# Mutating a nanobody against an acylphosphatase

Target, acylphosphatase from Paucilactobacillus nenjiangensis: MESIKITVTGRVQHVGFRWSVASLAQRLNIKGFVKNLPNGDVYIEAEGPTSMIAEFTKRVQNGPTPLASVEYVDVVNQPLQSFIDFQIR

Starting nanobody, numbered sequentially along its chain: QVQLVESGGGLVQAGGSLRLSCAASGFTAPIKMVWWYRQAPGKEREWVAAILVEDGSTWYADSVKGRFTISRDNAKNTVYLQMNSLKPEDTAVYYCNVLTQSPSGSVKAYWGQGTQVTVSA

The two are predicted to dock like this:
Amino acid sequence: MESIKITVTGRVQHVGFRWSVASLAQRLNIKGFVKNLPNGDVYIEAEGPTSMIAEFTKRVQNGPTPLASVEYVDVVNQPLQSFIDFQIR
Amino acid sequence: QVQLVESGGGLVQAGGSLRLSCAASGFTAPIKMVWWYRQAPGKEREWVAAILVEDGSTWYADSVKGRFTISRDNAKNTVYLQMNSLKPEDTAVYYCNVLTQSPSGSVKAYWGQGTQVTVSA
Repeated sequence: MESIKITVTGRVQHVGFRWSVASLAQRLNIKGFVKNLPNGDVYIEAEGPTSMIAEFTKRVQNGPTPLASVEYVDVVNQPLQSFIDFQIR
Repeated sequence: QVQLVESGGGLVQAGGSLRLSCAASGFTAPIKMVWWYRQAPGKEREWVAAILVEDGSTWYADSVKGRFTISRDNAKNTVYLQMNSLKPEDTAVYYCNVLTQSPSGSVKAYWGQGTQVTVSA
């Protein structure tokens, strides 16, 4: 089990990005949340098996929808948060 | 009981059209987003089109832009994918994926069983 914080920079708001992240999280059994930041970035906390976290991060970085243009991701490990579901905030 | 039923697939000649339907029933949380995906033999499942229920915004993959149209009927429980100018490359099983959001903010995803589309030369 691993827990991470991800900040995504690019054309990532108003393009269905948060919903595509949530759909991906459901597929990979990832818990946590995703939200828009005031500066135009998208912020994610994700928790799950290490292999699923790796796949999740790769898909987010490559753009989980073709409409998003991901320019940069910042990934930081964190202690397990014990999330029970995945939310859009 | 939650159900998603895709229909409208079949065999069609290149240049033809099909309309796929995704009928949703039994949902207790509001449907917020509907996706169409497809999977050809030996390939990964790929995204095709999406509609956001809230405002009707739509998005398409480059490979289908201008040929496919996603829409939702007035009943709000059925989503369509109108597929025009079909090519052999469009041959795949097509799946709908429905996302709901509870009042607490929790997102849940549901998948249909898929409908086969076969486009012959």

All structures and outcomes here came from computational prediction, not measurement, and real binding may differ.

## Trial 1: L99V + G105Y

Following L99V + G105Y, the target was predicted to be bound less well than by the starting design, which remained the baseline. In the binder's CDR3, Leu99 had rested against target Trp19 and Ser23, and Gly105 had made a backbone hydrogen bond with target Ile88. The variant could not be placed reliably, leaving neither mutation individually to blame.

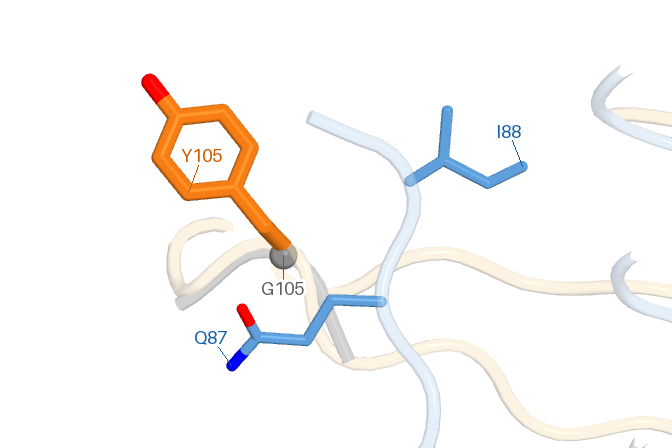
G105Y beside target Gln87 and Ile88, with the old side chain gray, the new one orange and target residues blue. Here and below, any dashes link polar atoms that lie close in one sampled model; the discussion ignores those that don't recur across predictions.

## Trial 2: N97D + L99V

The N97D + L99V variant was thought to bind about as well as the baseline, and was not kept. In CDR3, Asp97 exchanged asparagine's hydrogen bond to target Ser23 for a salt bridge with target Arg27, while Val99 retained leucine's partners. Valine's acceptability here cast suspicion on Tyr105 in the previous trial.

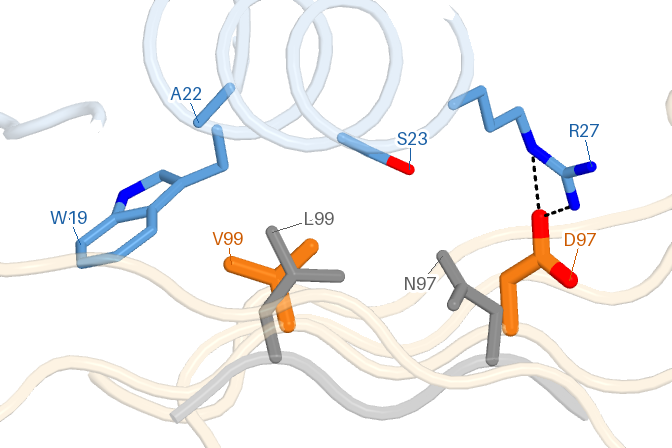
N97D and L99V with target Trp19, Ala22, Ser23 and Arg27.

## Trial 3: W35Q

The model said W35Q strengthened the interface, and this became the baseline. Trp35 in the binder's CDR1 had lain against Trp19 and Ser20 on a target helix. Gln35 instead hydrogen-bonded to target Ser23, while binder Asn97 lost its bond to that serine. A flexible amide probably suited this polar spot better than a bulky ring.

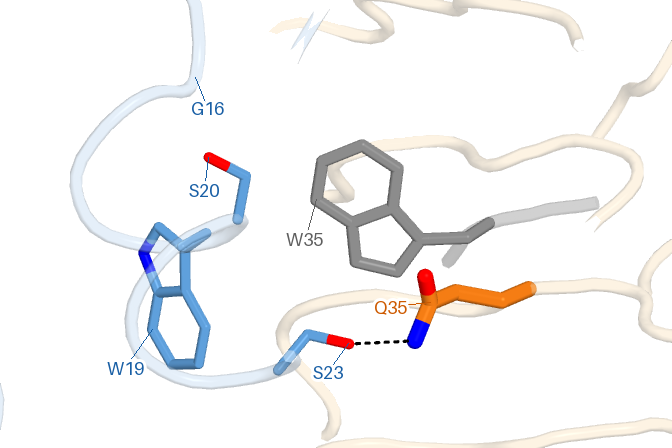
W35Q with target Gly16, Trp19, Ser20 and Ser23.

## Trial 4: V107W

V107W was likely a major setback, and was discarded. Val107 in CDR3 had nestled against target Trp19, Ala22 and Ile88, its backbone hydrogen-bonding to target Gln26 and the backbone of target Phe86. Tryptophan gave no dependable pose, perhaps because its rings could not fit with the backbone held so close.

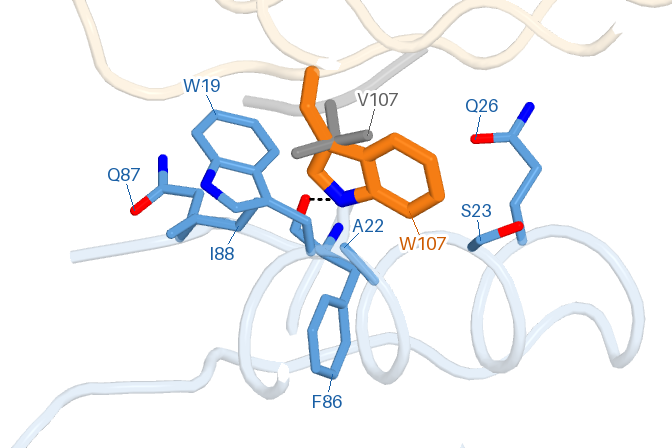
V107W amid target Trp19, Ala22, Ser23, Gln26, Phe86, Gln87 and Ile88.

## Trial 5: G105N

With G105N, predicted binding stayed about level, so the baseline stood. Binder Asn105 preserved the backbone bond to target Ile88 and added packing on target Gln87, to which the backbone of binder Ser104 also hydrogen-bonded. The extra contacts brought no clear benefit.

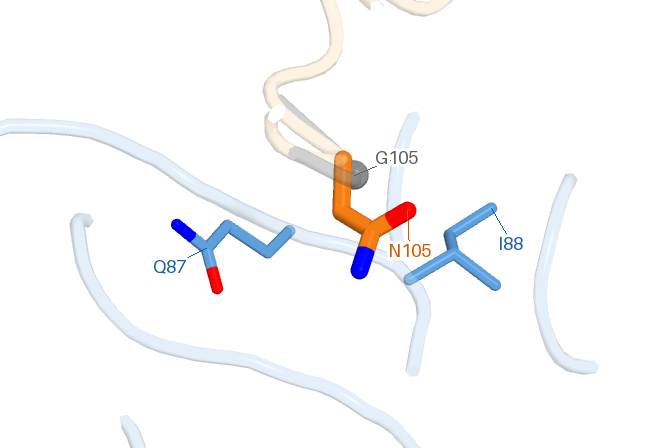
G105N beside target Gln87 and Ile88.

## Trial 6: V107Y

The V107Y form was expected to grip the target far less tightly, and was dropped. Like tryptophan, tyrosine left the binder without a credible pose, reinforcing the inference that valine's niche between the target's helix and strand was too small for an aromatic ring.

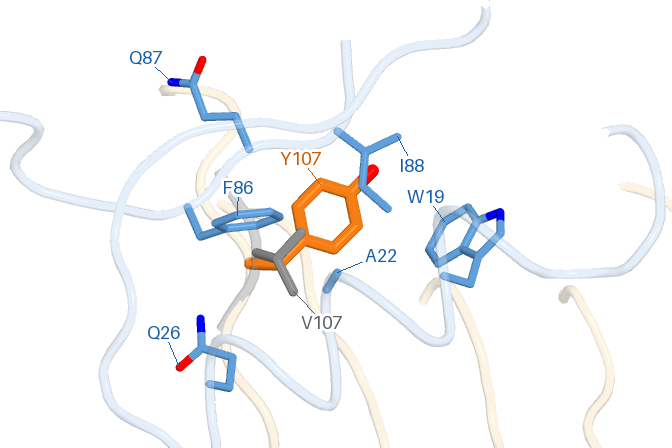
V107Y amid target Trp19, Ala22, Gln26, Phe86, Gln87 and Ile88.

## Trial 7: K32R

Following K32R, the target was predicted to be bound about as well as before, and lysine stayed. In CDR1, Arg32 leaned on target Trp19 just as Lys32 had. Both side chains are long, flexible and positive, which probably made them interchangeable.

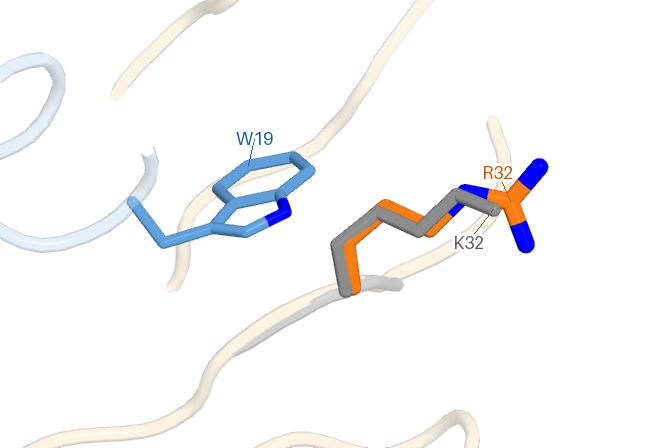
K32R beside target Trp19.

## Trial 8: K32W + W59H

The K32W + W59H variant was thought to be much less able to bind, and was rejected. Binder Lys32 had touched target Trp19, while Trp59 in CDR2 had covered target Gly16 and Pro66. No reliable pose emerged. Crowding at 32, a smaller ring at 59, or both could have been responsible.

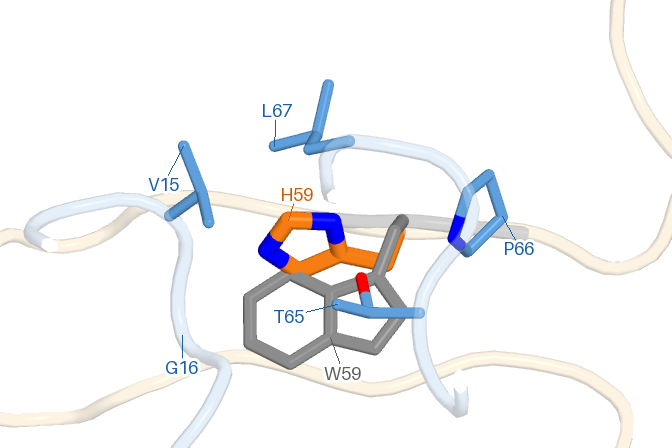
W59H, laid onto the earlier design's pose, with target Val15, Gly16, Thr65, Pro66 and Leu67.

## Trial 9: S104R + V107I

The model said S104R + V107I weakened the interface, so neither was kept. Binder Arg104 only grazed target Gln87, as serine had. Binder Ile107 retained all of valine's contacts and also reached that glutamine. These contacts did not explain the decline or reveal which mutation caused it.

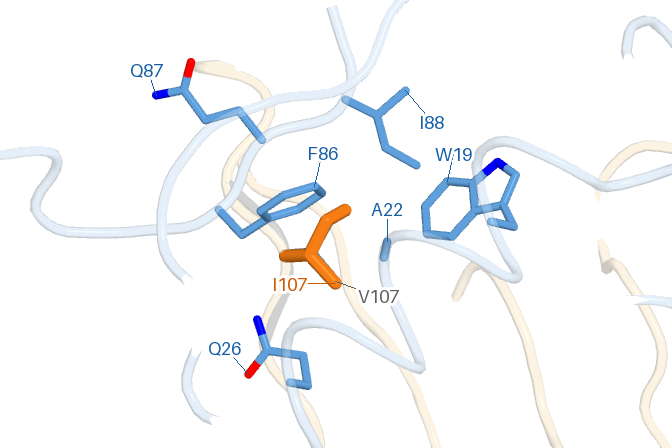
V107I amid target Trp19, Ala22, Gln26, Phe86, Gln87 and Ile88.

## Trial 10: Q101F + V107M

Q101F + V107M was likely a severe step backward, and the baseline held. Gln101 in CDR3 had packed on target Trp19 and hydrogen-bonded to the backbone of target Ile88, a bond phenylalanine's side chain cannot make. Methionine is also longer than the binder's well-seated Val107. With no trustworthy pose, either change remained a plausible cause.

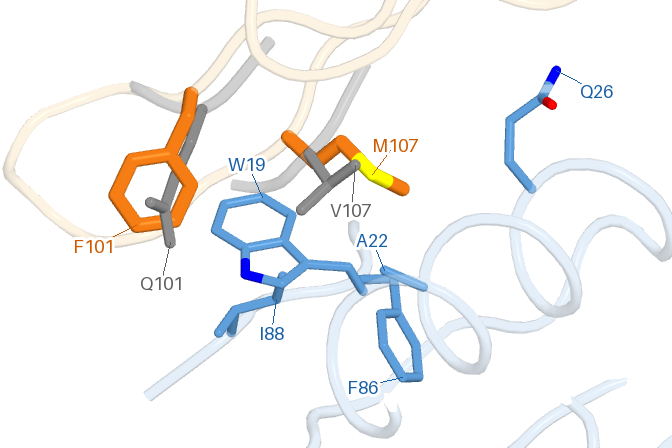
Q101F and V107M with target Trp19, Ala22, Gln26, Phe86 and Ile88.

## Trial 11: L52D

With L52D, predicted binding fell sharply, and leucine was retained. Leu52 in CDR2 had packed against target Trp19, whereas the aspartate variant found no convincing pose. Losing a hydrophobic contact and putting a negative charge beside that ring were probably both costly.

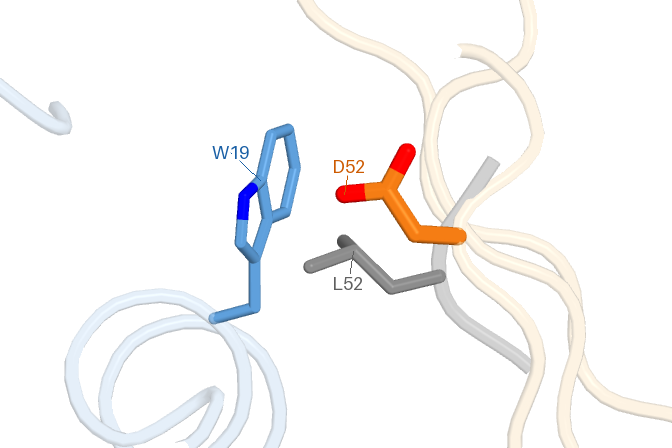
L52D beside target Trp19.

## Trial 12: T58F

The T58F form was expected to grip the target more tightly, and became the baseline, carrying W35Q with it. Thr58 in CDR2 had made no consistent target contact, and Phe58 merely brushed target Leu67. So faint a contact did not readily explain the gain.

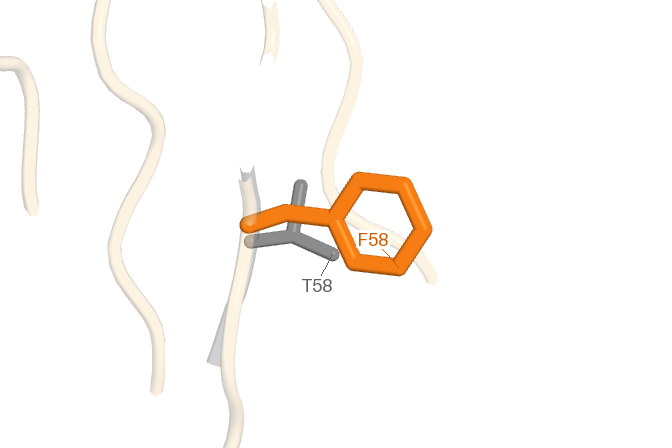
T58F, with no target residue close enough to be drawn.

## Trial 13: Q35Y + S106N

Following Q35Y + S106N, the target was predicted to be bound far less well, and both mutations were dropped. Binder Gln35 had hydrogen-bonded to target Ser23, and Ser106 in CDR3 to target Asp85. The replacements can also form hydrogen bonds, but their different reach may have spoiled the geometry. The pose was too uncertain to tell.

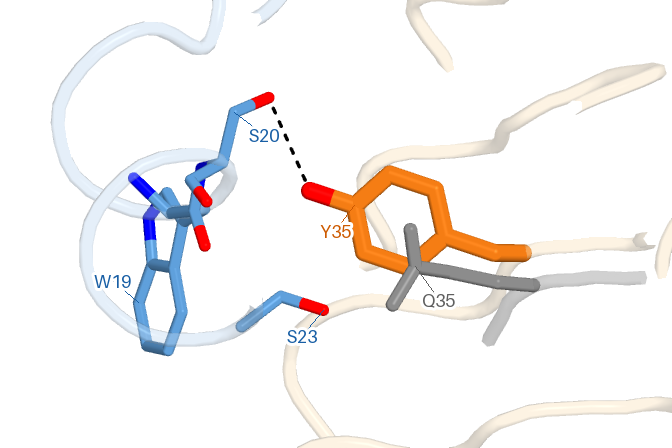
Q35Y with target Trp19, Ser20 and Ser23.

## Trial 14: K32G + G105N

The K32G + G105N variant was thought to be better able to bind, and both mutations joined the baseline. Binder Gly32 all but gave up lysine's contact with target Trp19. Binder Asn105 again packed on target Gln87 and kept the backbone bond to target Ile88. G105N alone had been neutral, hinting that glycine mattered, but that was on an earlier baseline, so the credit stayed with the pair.

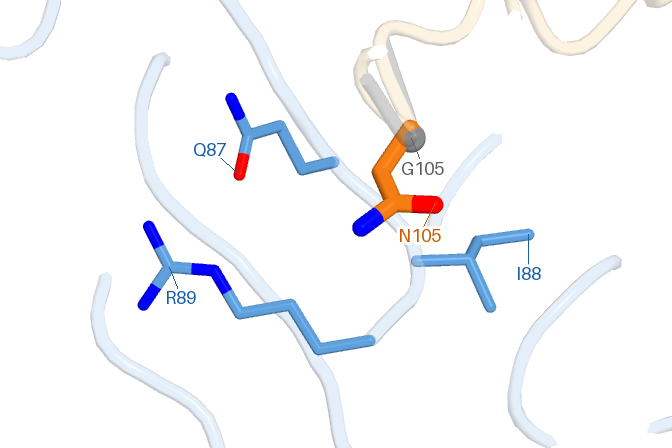
G105N with target Gln87, Ile88 and Arg89.

## Trial 15: S106T + V107L

The model said S106T + V107L greatly weakened the interface, and neither was adopted. Binder Thr106 kept serine's contacts with target Asp85. Binder Leu107 added packing on target Gln26 but lost the backbone bond to target Phe86, and binder Asn105 lost its own to target Ile88. The added bulk of one or both mutations may have pried CDR3 off the target's strand.

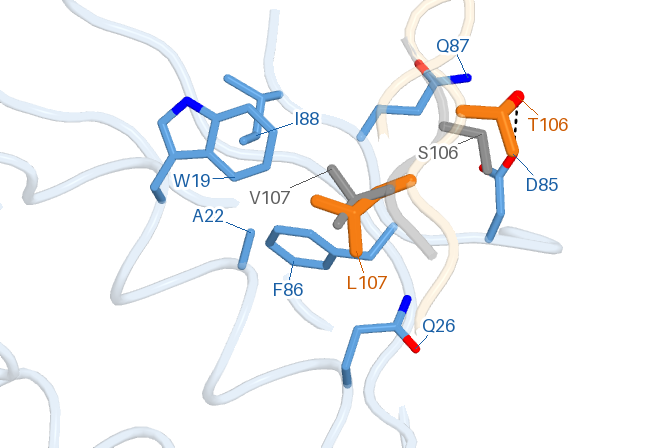
S106T and V107L with target Trp19, Ala22, Gln26, Asp85, Phe86, Gln87 and Ile88.

## Trial 16: Q35N + L52P

Q35N + L52P was likely a large setback, leaving the baseline unchanged. Binder Asn35, a carbon shorter than glutamine, scarcely reached target Ser23 and lost the hydrogen bond. Binder Pro52 lost leucine's packing on target Trp19. New contact between binder Trp59 and target Ser20 apparently could not compensate, though the two losses could not be weighed separately.

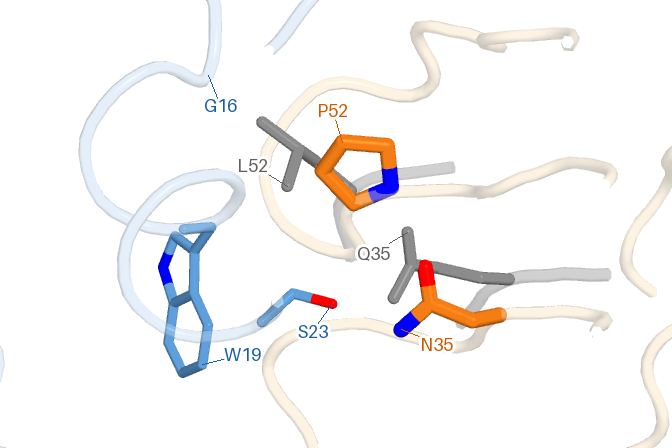
Q35N and L52P with target Gly16, Trp19 and Ser23.

## Trial 17: G32L

With G32L, predicted binding dropped steeply, so glycine stayed. Binder Leu32 packed on target Trp19, but binder Gln101 lost its packing there. Binder Trp59 left target Thr65 and Pro66 and picked up Val15, and binder Ser104 gained a backbone bond to target Gln87. Leucine's branched bulk seemed to disturb the surrounding fit in a way that flexible lysine or arginine might avoid.

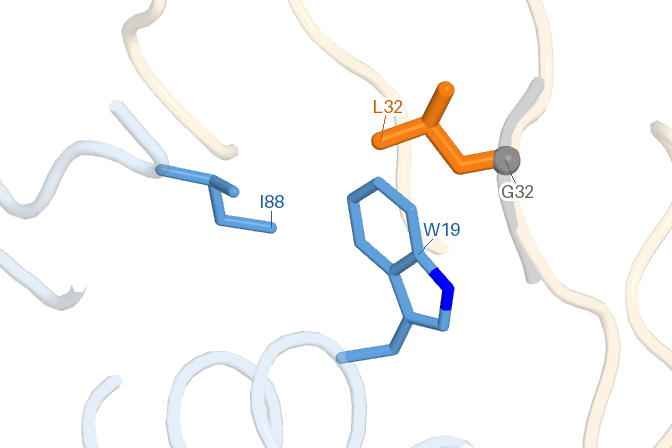
G32L with target Trp19 and Ile88.

## What the predictions favor

The best design came from trial 14 and carried K32G + W35Q + T58F + G105N. It had a confidently modelled interface and was predicted to bind far better than the starting nanobody.

Its sequence: QVQLVESGGGLVQAGGSLRLSCAASGFTAPIGMVQWYRQAPGKEREWVAAILVEDGSFWYADSVKGRFTISRDNAKNTVYLQMNSLKPEDTAVYYCNVLTQSPSNSVKAYWGQGTQVTVSA

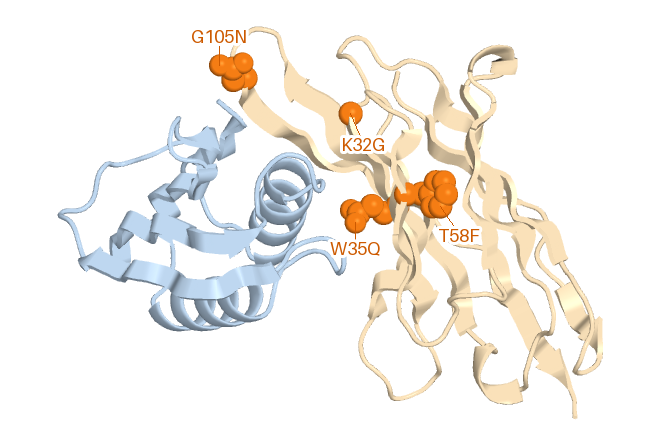
The whole final complex, with the target pale blue, the binder pale orange and side chains that differ from the start as orange spheres.

The predictions favored surrounding target Trp19 with the binder's hydrophobic Met33, Leu52, Leu99 and Val107, together with Gln101. Along the same helix, target Ser23 was best served by a polar side chain with glutamine's reach at binder position 35. Binder Trp47 and Trp59 supplied broad aromatic surfaces to the target loop around Pro66.

They also favored holding CDR3 against the target's strand, through backbone bonds from binder positions 105 and 107 to target Ile88 and Phe86. Binder Gln101 added its bond to the Ile88 backbone, and the hydroxyl of binder Ser106 engaged target Asp85. The best design also had glycine at binder position 32, phenylalanine at 58 and asparagine at 105, though why these were favored was less clear.

The clearest things to avoid in the binder were aromatic rings at 107, aspartate at 52 and leucine at 32. Every variant that enlarged Val107 fared worse, although the nonaromatic replacements were tried only alongside other mutations. Overall, the predictions favored a compact fit that preserved the backbone bonds over simply adding contacts.